# Nanobody mutants against a bacterial carrier domain-containing protein

Target, a carrier domain-containing protein from bacteria: MSLNKKAIEAAIKARIVEIAAETGDDASELGVDEIIPATGLIDSTGLLELIAWYEKTYQIPLAQEEINIDNLGSLARMAEFVLRKKGLL

Starting nanobody, numbered sequentially along the chain: EVQLLESGGGEVQPGGSLRLSCAASGFTFSNDAMTWYRQAPGKQREWVSVIMGGDLKFYAESVKGRFTISRDNAKNTLYLQMSSLRAEDTAVYYCAKGDKFSLGDGAYYWGQGTLVTVKP

Co-folded model of the target and the binder:
Amino acid sequence: MSLNKKAIEAAIKARIVEIAAETGDDASELGVDEIIPATGLIDSTGLLELIAWYEKTYQIPLAQEEINIDNLGSLARMAEFVLRKKGLL
Amino acid sequence: EVQLLESGGGEVQPGGSLRLSCAASGFTFSNDAMTWYRQAPGKQREWVSVIMGGDLKFYAESVKGRFTISRDNAKNTLYLQMSSLRAEDTAVYYCAKGDKFSLGDGAYYWGQGTLVTVKP
Repeated sequence: MSLNKKAIEAAIKARIVEIAAETGDDASELGVDEIIPATGLIDSTGLLELIAWYEKTYQIPLAQEEINIDNLGSLARMAEFVLRKKGLL
Repeated sequence: EVQLLESGGGEVQPGGSLRLSCAASGFTFSNDAMTWYRQAPGKQREWVSVIMGGDLKFYAESVKGRFTISRDNAKNTLYLQMSSLRAEDTAVYYCAKGDKFSLGDGAYYWGQGTLVTVKP
């Protein structure tokens, strides 16, 4: 999988769309800077599922102090965090 | 119909405290994410805090450690306890709810706002 910011944002968005659909929600118009918990598109269980998928997909184990809005709160932030963890920023 | 009404704003000196309330109706309060935003004069609206189901809470870094979001499901009321207030916290504060059943980027439900002024 390509490790550039746009590609990572798209992959994360695709996963959010899948998770939201499980509860009947449509995340297809999620903007890259929207605060994901604030949108109401996924619930607490969906958020945990997303974080687990993200850790596994990008092979970046997360410390508890790293699981926060600054690092993971939007598509753009999650993509930047992956790149930073891998030393590509 | 979703209705949100903020209250509790006012003038306060730096270092002071206020508690904002948001009375909510028209939805199942305990299951939905509820959010505080603020907008200072001439600035874009800024996310402040969110509370999700199971009382999972997140804060903007600028308010972390100073603001506490909470809710009382029996009263259908969202709260923002603000302490150690600074001049930069001066803004109109809005409570908001996402509309997960609507398509489109303007789907949030908003209250009227309540003004917080931190004066020297």

All structures and changes in binding here are computed predictions, not measurements.

## 1. Positions 53 and 56

The first mutant changes G to L at position 53 and L to I at position 56, both in the binder's CDR2. The G53 backbone hydrogen-bonds to target S44, and L56 grazes target S44 and L47.

Per the model, the pair probably lowers affinity, so the starting sequence remains the working design. No reliable pose emerges to explain the loss.

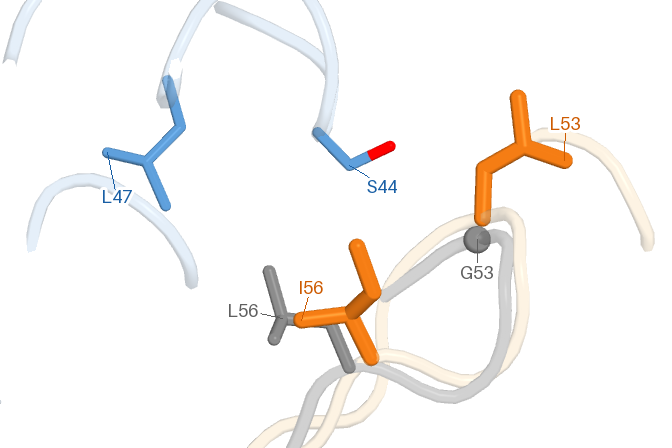
The edits at positions 53 and 56 near target S44 and L47, with old side chains gray, new ones orange and target residues blue. The close-ups each come from a single predicted structure, whose polar contacts are dashed; the text follows the consensus of the predictions, so the two can differ.

## 2. Position 102

The edit is S to R at position 102 in CDR3, where the serine has no lasting contact with the target.

With arginine, the binder is expected to bind much more tightly, and this mutant becomes the working design. R102 forms a salt bridge with target E34 and lies against target L41, while binder Y108 gains a hydrogen bond and packing with E34. The long, positive side chain probably reaches an acid that serine cannot.

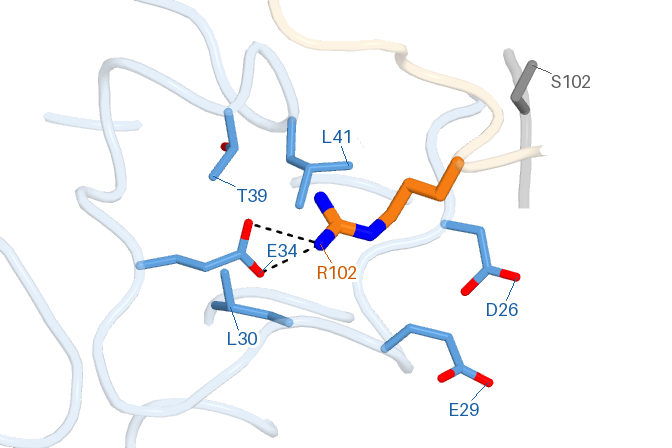
S to R at position 102, with target E34, T39 and L41.

## 3. Position 108

This mutant changes Y to D at position 108 in CDR3. The tyrosine hydrogen-bonds to target E34 and rests against target E34, A38 and T39.

After this edit, the binder is predicted to bind far more loosely, and the tyrosine stays. D108 makes no stable contact. Losing the ring and placing a negative charge near an acidic patch may both contribute.

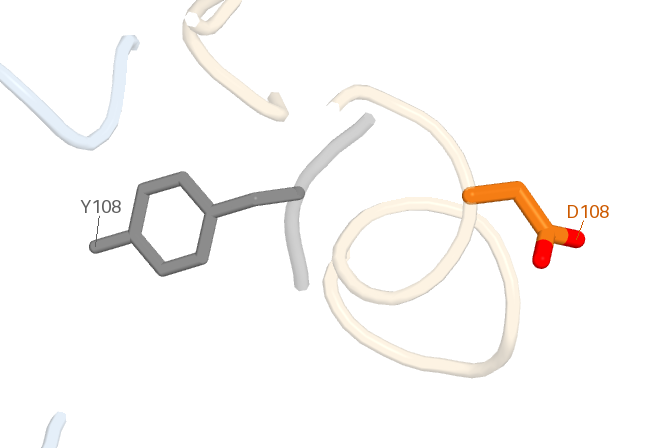
Y to D at position 108, with the old binder overlaid on the new pose.

## 4. Positions 35, 98 and 108

The edits are T to S at position 35, G to M at position 98 and Y to D at position 108. T35 in CDR1 contacts target A38, G98 in CDR3 skims target A38 and T39, and Y108 meets both as well as target E34.

With the working design as the baseline, the set sharply lowers predicted affinity and is dropped. The pose shifts: M98 reaches T39, but S35 hardly meets A38, D108 disengages and binder R102 loses its salt bridge. The edit at 108, harmful alone, could be enough to explain this.

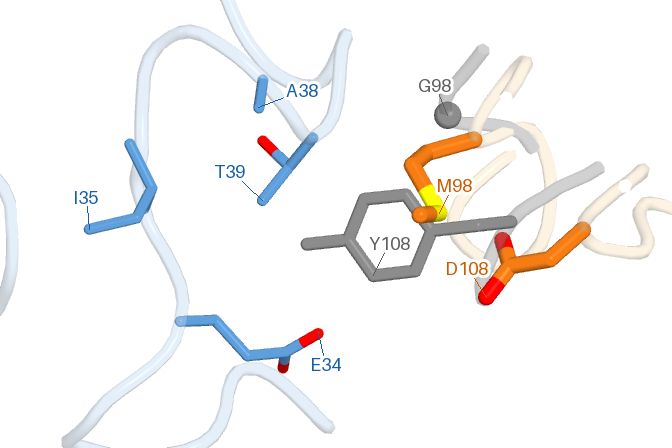
The edits at positions 98 and 108, with target E34, A38 and T39.

## 5. Positions 35, 52 and 98

This mutant combines T to S at position 35, M to L at position 52 and G to S at position 98. M52 in CDR2 spans target P37, D43 and L47, while T35 and, more faintly, G98 touch target A38.

Per the model, these edits probably lower affinity, and none is kept. S98 hydrogen-bonds to the target T39 backbone, but L52 retains only P37. Binder G53 loses its bond to target S44 and R102 its bridge to target E34, losses that plausibly outweigh the gains.

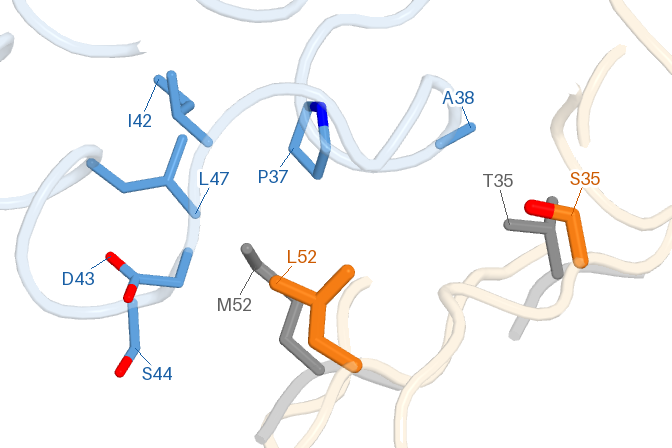
The edits at positions 35 and 52, with target P37, A38, D43 and L47.

## 6. Positions 58, 98 and 100

The edits are F to Y at position 58, G to L at position 98 and K to D at position 100. F58 in CDR2 sits on target L47 and I69, G98 skims target A38 and T39, and K100 in CDR3 contacts target D25.

With these edits, the binder is expected to bind much less tightly, so they are set aside. The pose is uncertain. Repulsion between D100 and target D25 is one possible cause.

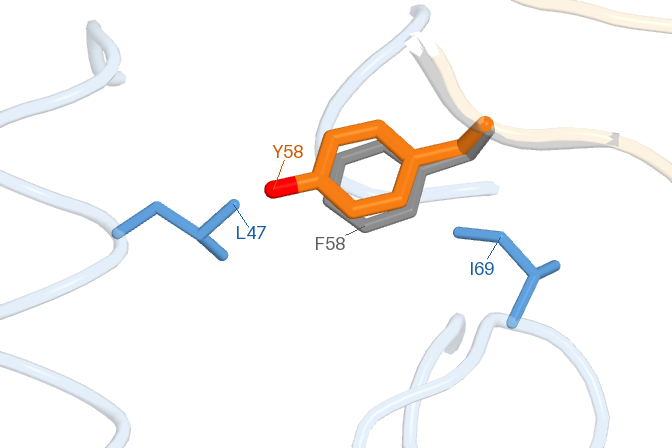
F to Y at position 58, overlaid on the working design's pose near target L47 and I69.

## 7. Positions 58, 100 and 108

Here F to Y at position 58 comes with K to Q at position 100 and Y to L at position 108. F58 touches target L47 and I69, K100 touches target D25, and Y108 bonds to target E34.

After these edits, the binder is computed to bind far more loosely, and the working design stands. There is no dependable pose to inspect. Leucine cannot supply the tyrosine's hydrogen bond and glutamine lacks the lysine's charge, but no single edit can be blamed.

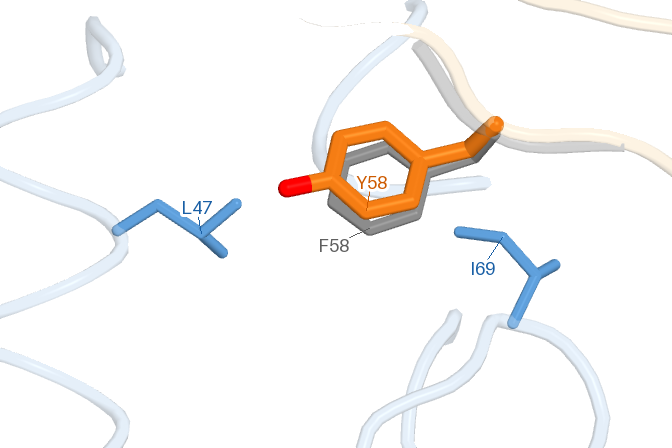
F to Y at position 58, superposed on the earlier pose beside target L47 and I69.

## 8. Positions 52 and 98

This mutant pairs M to L at position 52 with G to S at position 98. M52 contacts target P37, D43 and L47, and G98 grazes target A38 and T39.

Relative to the working design, the pair greatly lowers predicted affinity and is discarded. Again S98 bonds to T39, L52 keeps only P37 and binder G53 releases target S44. Binder Y108 also loses packing. Since T35 is intact here, the loss in mutant 5 apparently does not require the edit at 35.

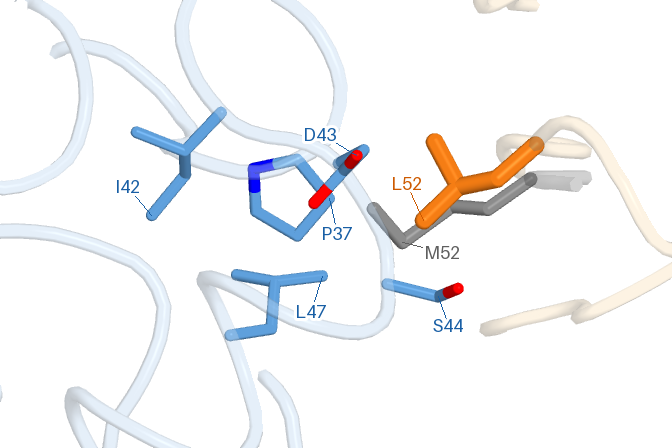
M to L at position 52, with target P37, D43, S44 and L47.

## 9. Positions 58, 99 and 108

The edits are F to I at position 58, D to S at position 99 and Y to W at position 108. F58 rests on target L47 and I69, D99 in CDR3 brushes target T39, and Y108 meets target E34, A38 and T39.

Per the model, the set probably lowers affinity a great deal and is not kept. I58 trades L47 for target P37, S99 has no lasting contact, and W108 still bonds to E34 but no longer lies against it. Binder G53 also loses target S44. The altered shapes may fit less well, though their effects cannot be separated.

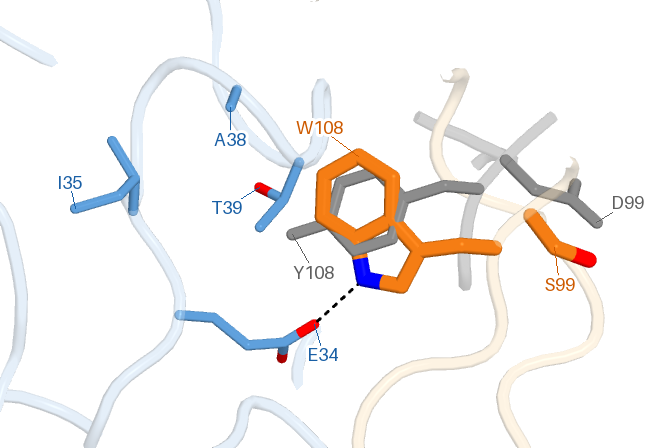
The edits at positions 99 and 108, with target E34, A38 and T39.

## 10. Position 102

The edit is R to K at position 102. The arginine bridges to target E34 and leans on target L41.

With lysine, the binder is expected to bind much less tightly, so arginine stays. K102 finds no stable partner, and binder Y108 loses its packing against E34. Charge alone seems insufficient, perhaps because arginine reaches farther and offers more hydrogen-bond donors.

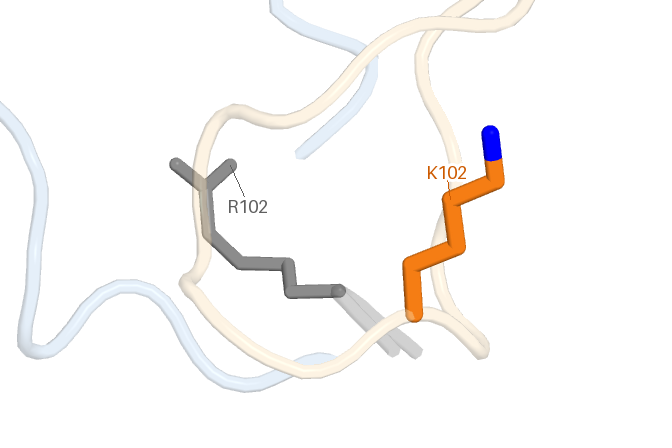
R to K at position 102, with the old binder overlaid on the new pose.

## 11. Position 53

This mutant carries only G to L at position 53, where the glycine backbone bonds to target S44.

After the edit, the binder is predicted to bind more loosely, and the working design is unchanged. L53 merely grazes S44, and binder Y108 loses target A38. With its present neighbors, position 53 apparently cannot hold both a bulky side chain and the backbone bond.

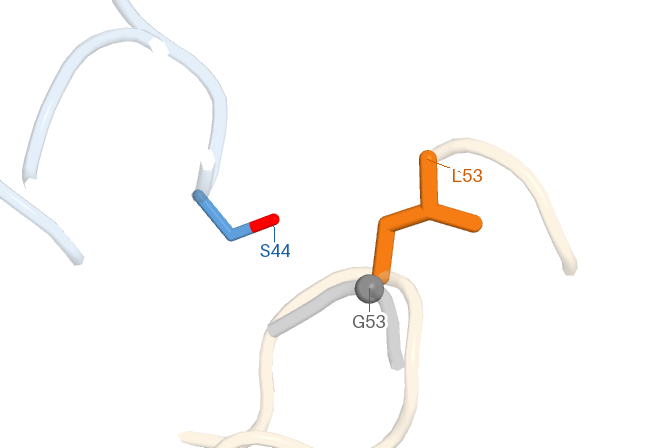
G to L at position 53, with target S44.

## 12. Positions 33, 56 and 102

The edits are A to G at position 33, L to R at position 56 and R to N at position 102. A33 in CDR1 brushes target P37, L56 brushes target S44 and L47, and R102 engages target E34 and L41.

Against the working design, the set lowers predicted affinity steeply and is dropped. The pose is unresolved, but mutant 10 makes the missing arginine at 102 a reasonable suspect.

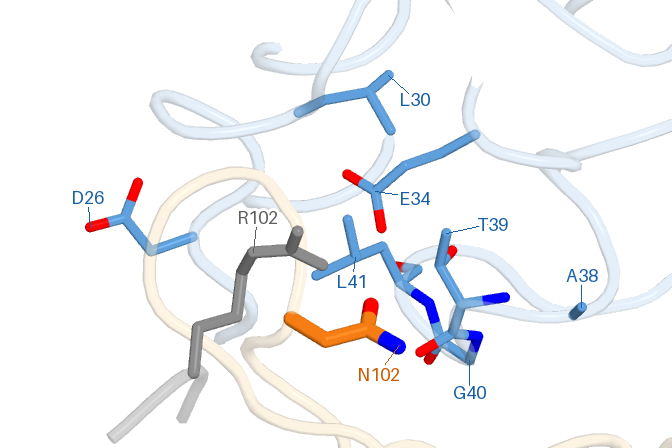
R to N at position 102, overlaid on the earlier pose near target E34 and L41.

## 13. Position 98

The edit is G to Y at position 98, where glycine only skims target A38 and T39.

Per the model, tyrosine probably leaves affinity about the same, and it is not adopted. Y98 settles against target E34, T39 and L41, and binder K100 bridges to target D25. However, binder R102 loses its bridge to E34 and G53 its bond to target S44, so gains and losses seem to cancel.

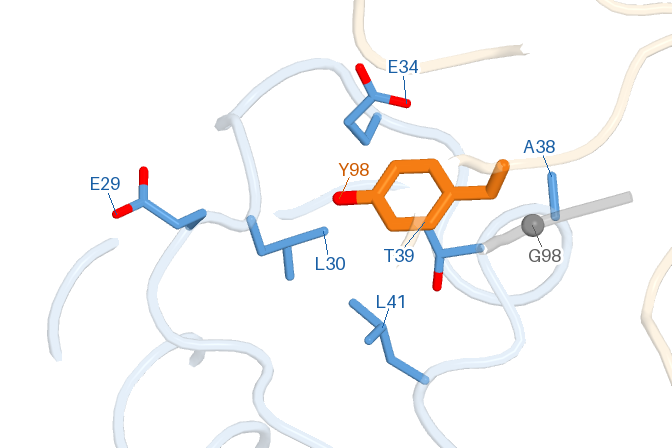
G to Y at position 98, with target E34, T39 and L41.

## 14. Positions 55, 57 and 99

This mutant changes D to G at position 55, K to I at position 57 and D to R at position 99. D55 and K57 in CDR2 have no lasting contacts, and D99 brushes target T39.

With these edits, the binder is expected to bind more tightly, and all three enter the working design. R99 takes over the salt bridge to target E34 from R102 and bonds backbone to backbone with T39. The backbones of binder G53, G55 and L56 gain bonds to target S44, while I57 stays out of contact. Removing acids from a binder facing an acidic target may help, as may glycine's flexibility, but no edit is tested alone.

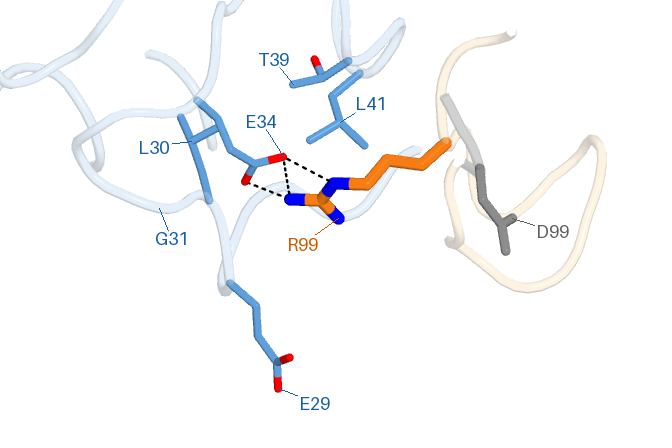
D to R at position 99, with target E34, T39 and L41.

## 15. Positions 52 and 100

The edits are M to I at position 52 and K to R at position 100. M52 now touches target P37, D43, S44 and L47, while K100 bridges to target D25 and contacts target G40.

After these edits, the binder is predicted to bind more loosely, and neither is kept. Both new residues retain the old partners. Binder T35 loses target A38, but other contacts appear, so the cause is unclear.

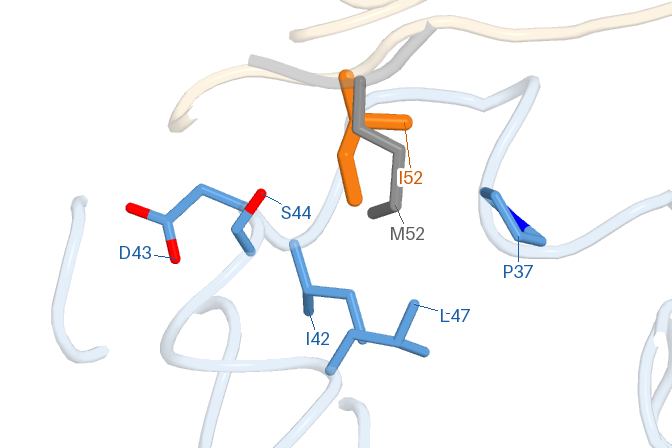
M to I at position 52, with target P37, D43, S44 and L47.

## 16. Positions 53 and 102

This mutant pairs G to L at position 53 with R to A at position 102. G53 bonds to target S44 through its backbone, and R102 now only grazes target T23, G24 and D25.

With the working design as the baseline, the pair raises predicted affinity and is carried forward. L53 keeps the S44 bonds and adds packing against target D43, and the A102 backbone bonds to D25. Context probably explains the contrast with earlier mutants: G55 may let the loop accommodate leucine, and R99 already holds target E34.

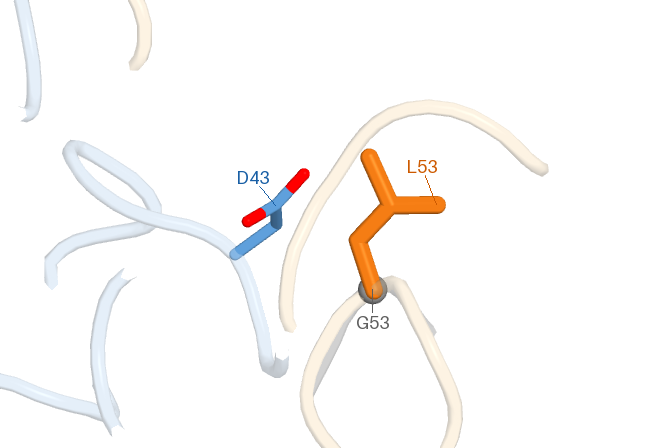
G to L at position 53, with target D43.

## 17. Positions 98, 100 and 102

The edits are G to N at position 98, K to H at position 100 and A to N at position 102. G98 skims target A38 through G40, K100 bridges to target D25 and bonds to G40, and the A102 backbone bonds to D25.

Per the model, the set probably lowers affinity severely and is rejected. N98 and H100 contact target T39 and G40, and N102 meets target T23 through D25. Histidine is mostly uncharged, so the lost salt bridge is a plausible contributor.

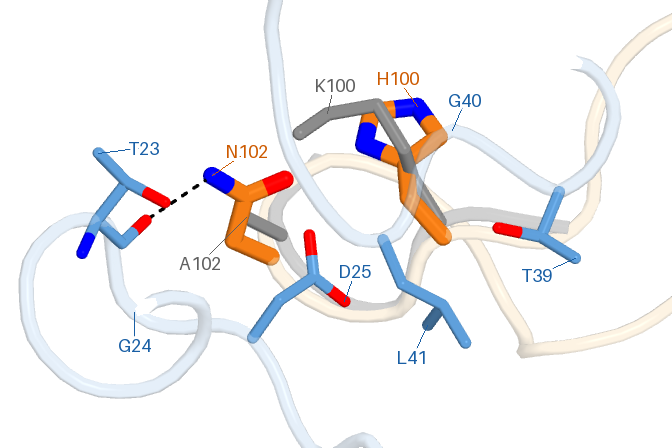
The edits at positions 100 and 102, with target T23, D25, T39 and G40.

## 18. Positions 35, 53 and 58

This mutant changes T to V at position 35, L to I at position 53 and F to W at position 58. T35 touches target A38, L53 target D43 and S44, and F58 target P37, L47 and I69.

With these edits, the binder is expected to bind less tightly, so none is retained. V35 and I53 keep the old contacts, and W58 extends to target I51, I67, N68 and L72. Binder R99 loses packing against target T39, but the contacts offer no clear explanation.

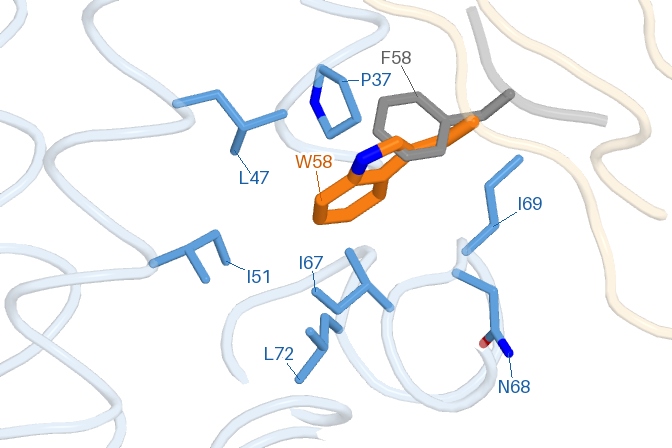
F to W at position 58, with target P37, L47, I67 and I69.

## 19. Position 50

The edit is V to L at position 50 in CDR2, where valine sits against target P37 and A38.

After this edit, predicted binding is far looser, and valine stays. L50 has the same partners, but binder F101 and A102 lose their backbone bonds to target D25. The larger side chain may nudge the target away from CDR3.

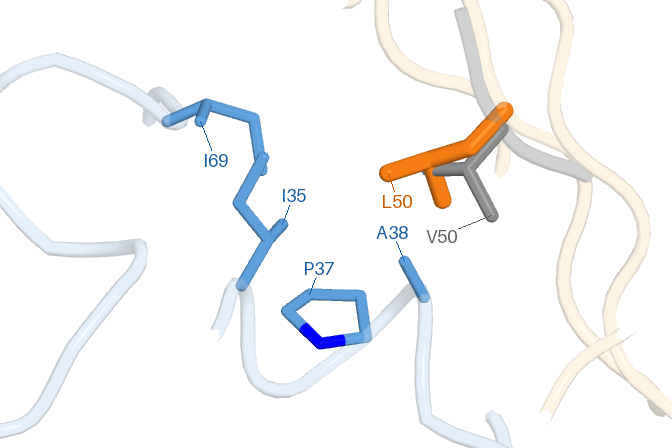
V to L at position 50, with target I35, P37, A38 and I69.

## What the target wants

Mutant 16 is the best overall and is predicted to bind far more tightly than the start, from which it differs by L53, G55, I57, R99 and A102.

Final nanobody: EVQLLESGGGEVQPGGSLRLSCAASGFTFSNDAMTWYRQAPGKQREWVSVIMLGGLIFYAESVKGRFTISRDNAKNTLYLQMSSLRAEDTAVYYCAKGRKFALGDGAYYWGQGTLVTVKP

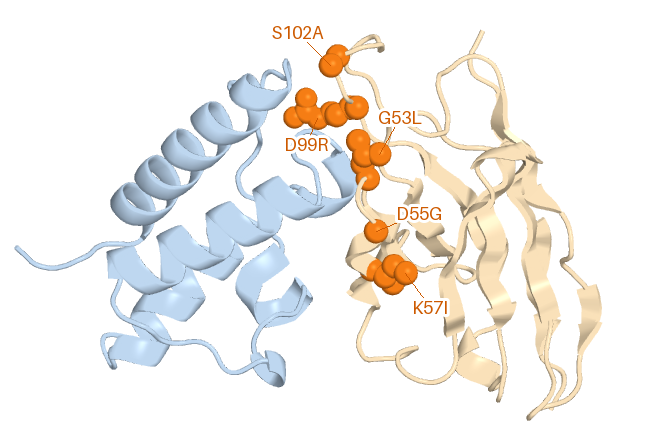
The final complex, with the target pale blue, the binder pale orange and side chains that differ from the start as orange spheres.

The predictions favor a positive CDR3 facing the target's acids. Target E34 is best served by an arginine, at binder position 99 in the final design, together with a hydrogen bond from Y108. Target D25 pairs with binder K100 and the backbones of F101 and A102. Position 102 can be small once R99 is present.

They also favor a CDR2 whose backbone at 53, 55 and 56 bonds to target S44, with leucine at 53 favored only in a design that has G55. Hydrophobic binder residues W47, V50, M52, L56 and F58 cover the patch around target P37, A38, L47 and I69.

The predictions argue against aspartate at 108, leucine at 50 and lysine in place of the arginine that holds E34. Every mutant that replaces M52, F58 or K100 also fares worse, although always alongside other edits. Added contact alone does not ensure tighter predicted binding, particularly when it costs a salt bridge or a backbone bond.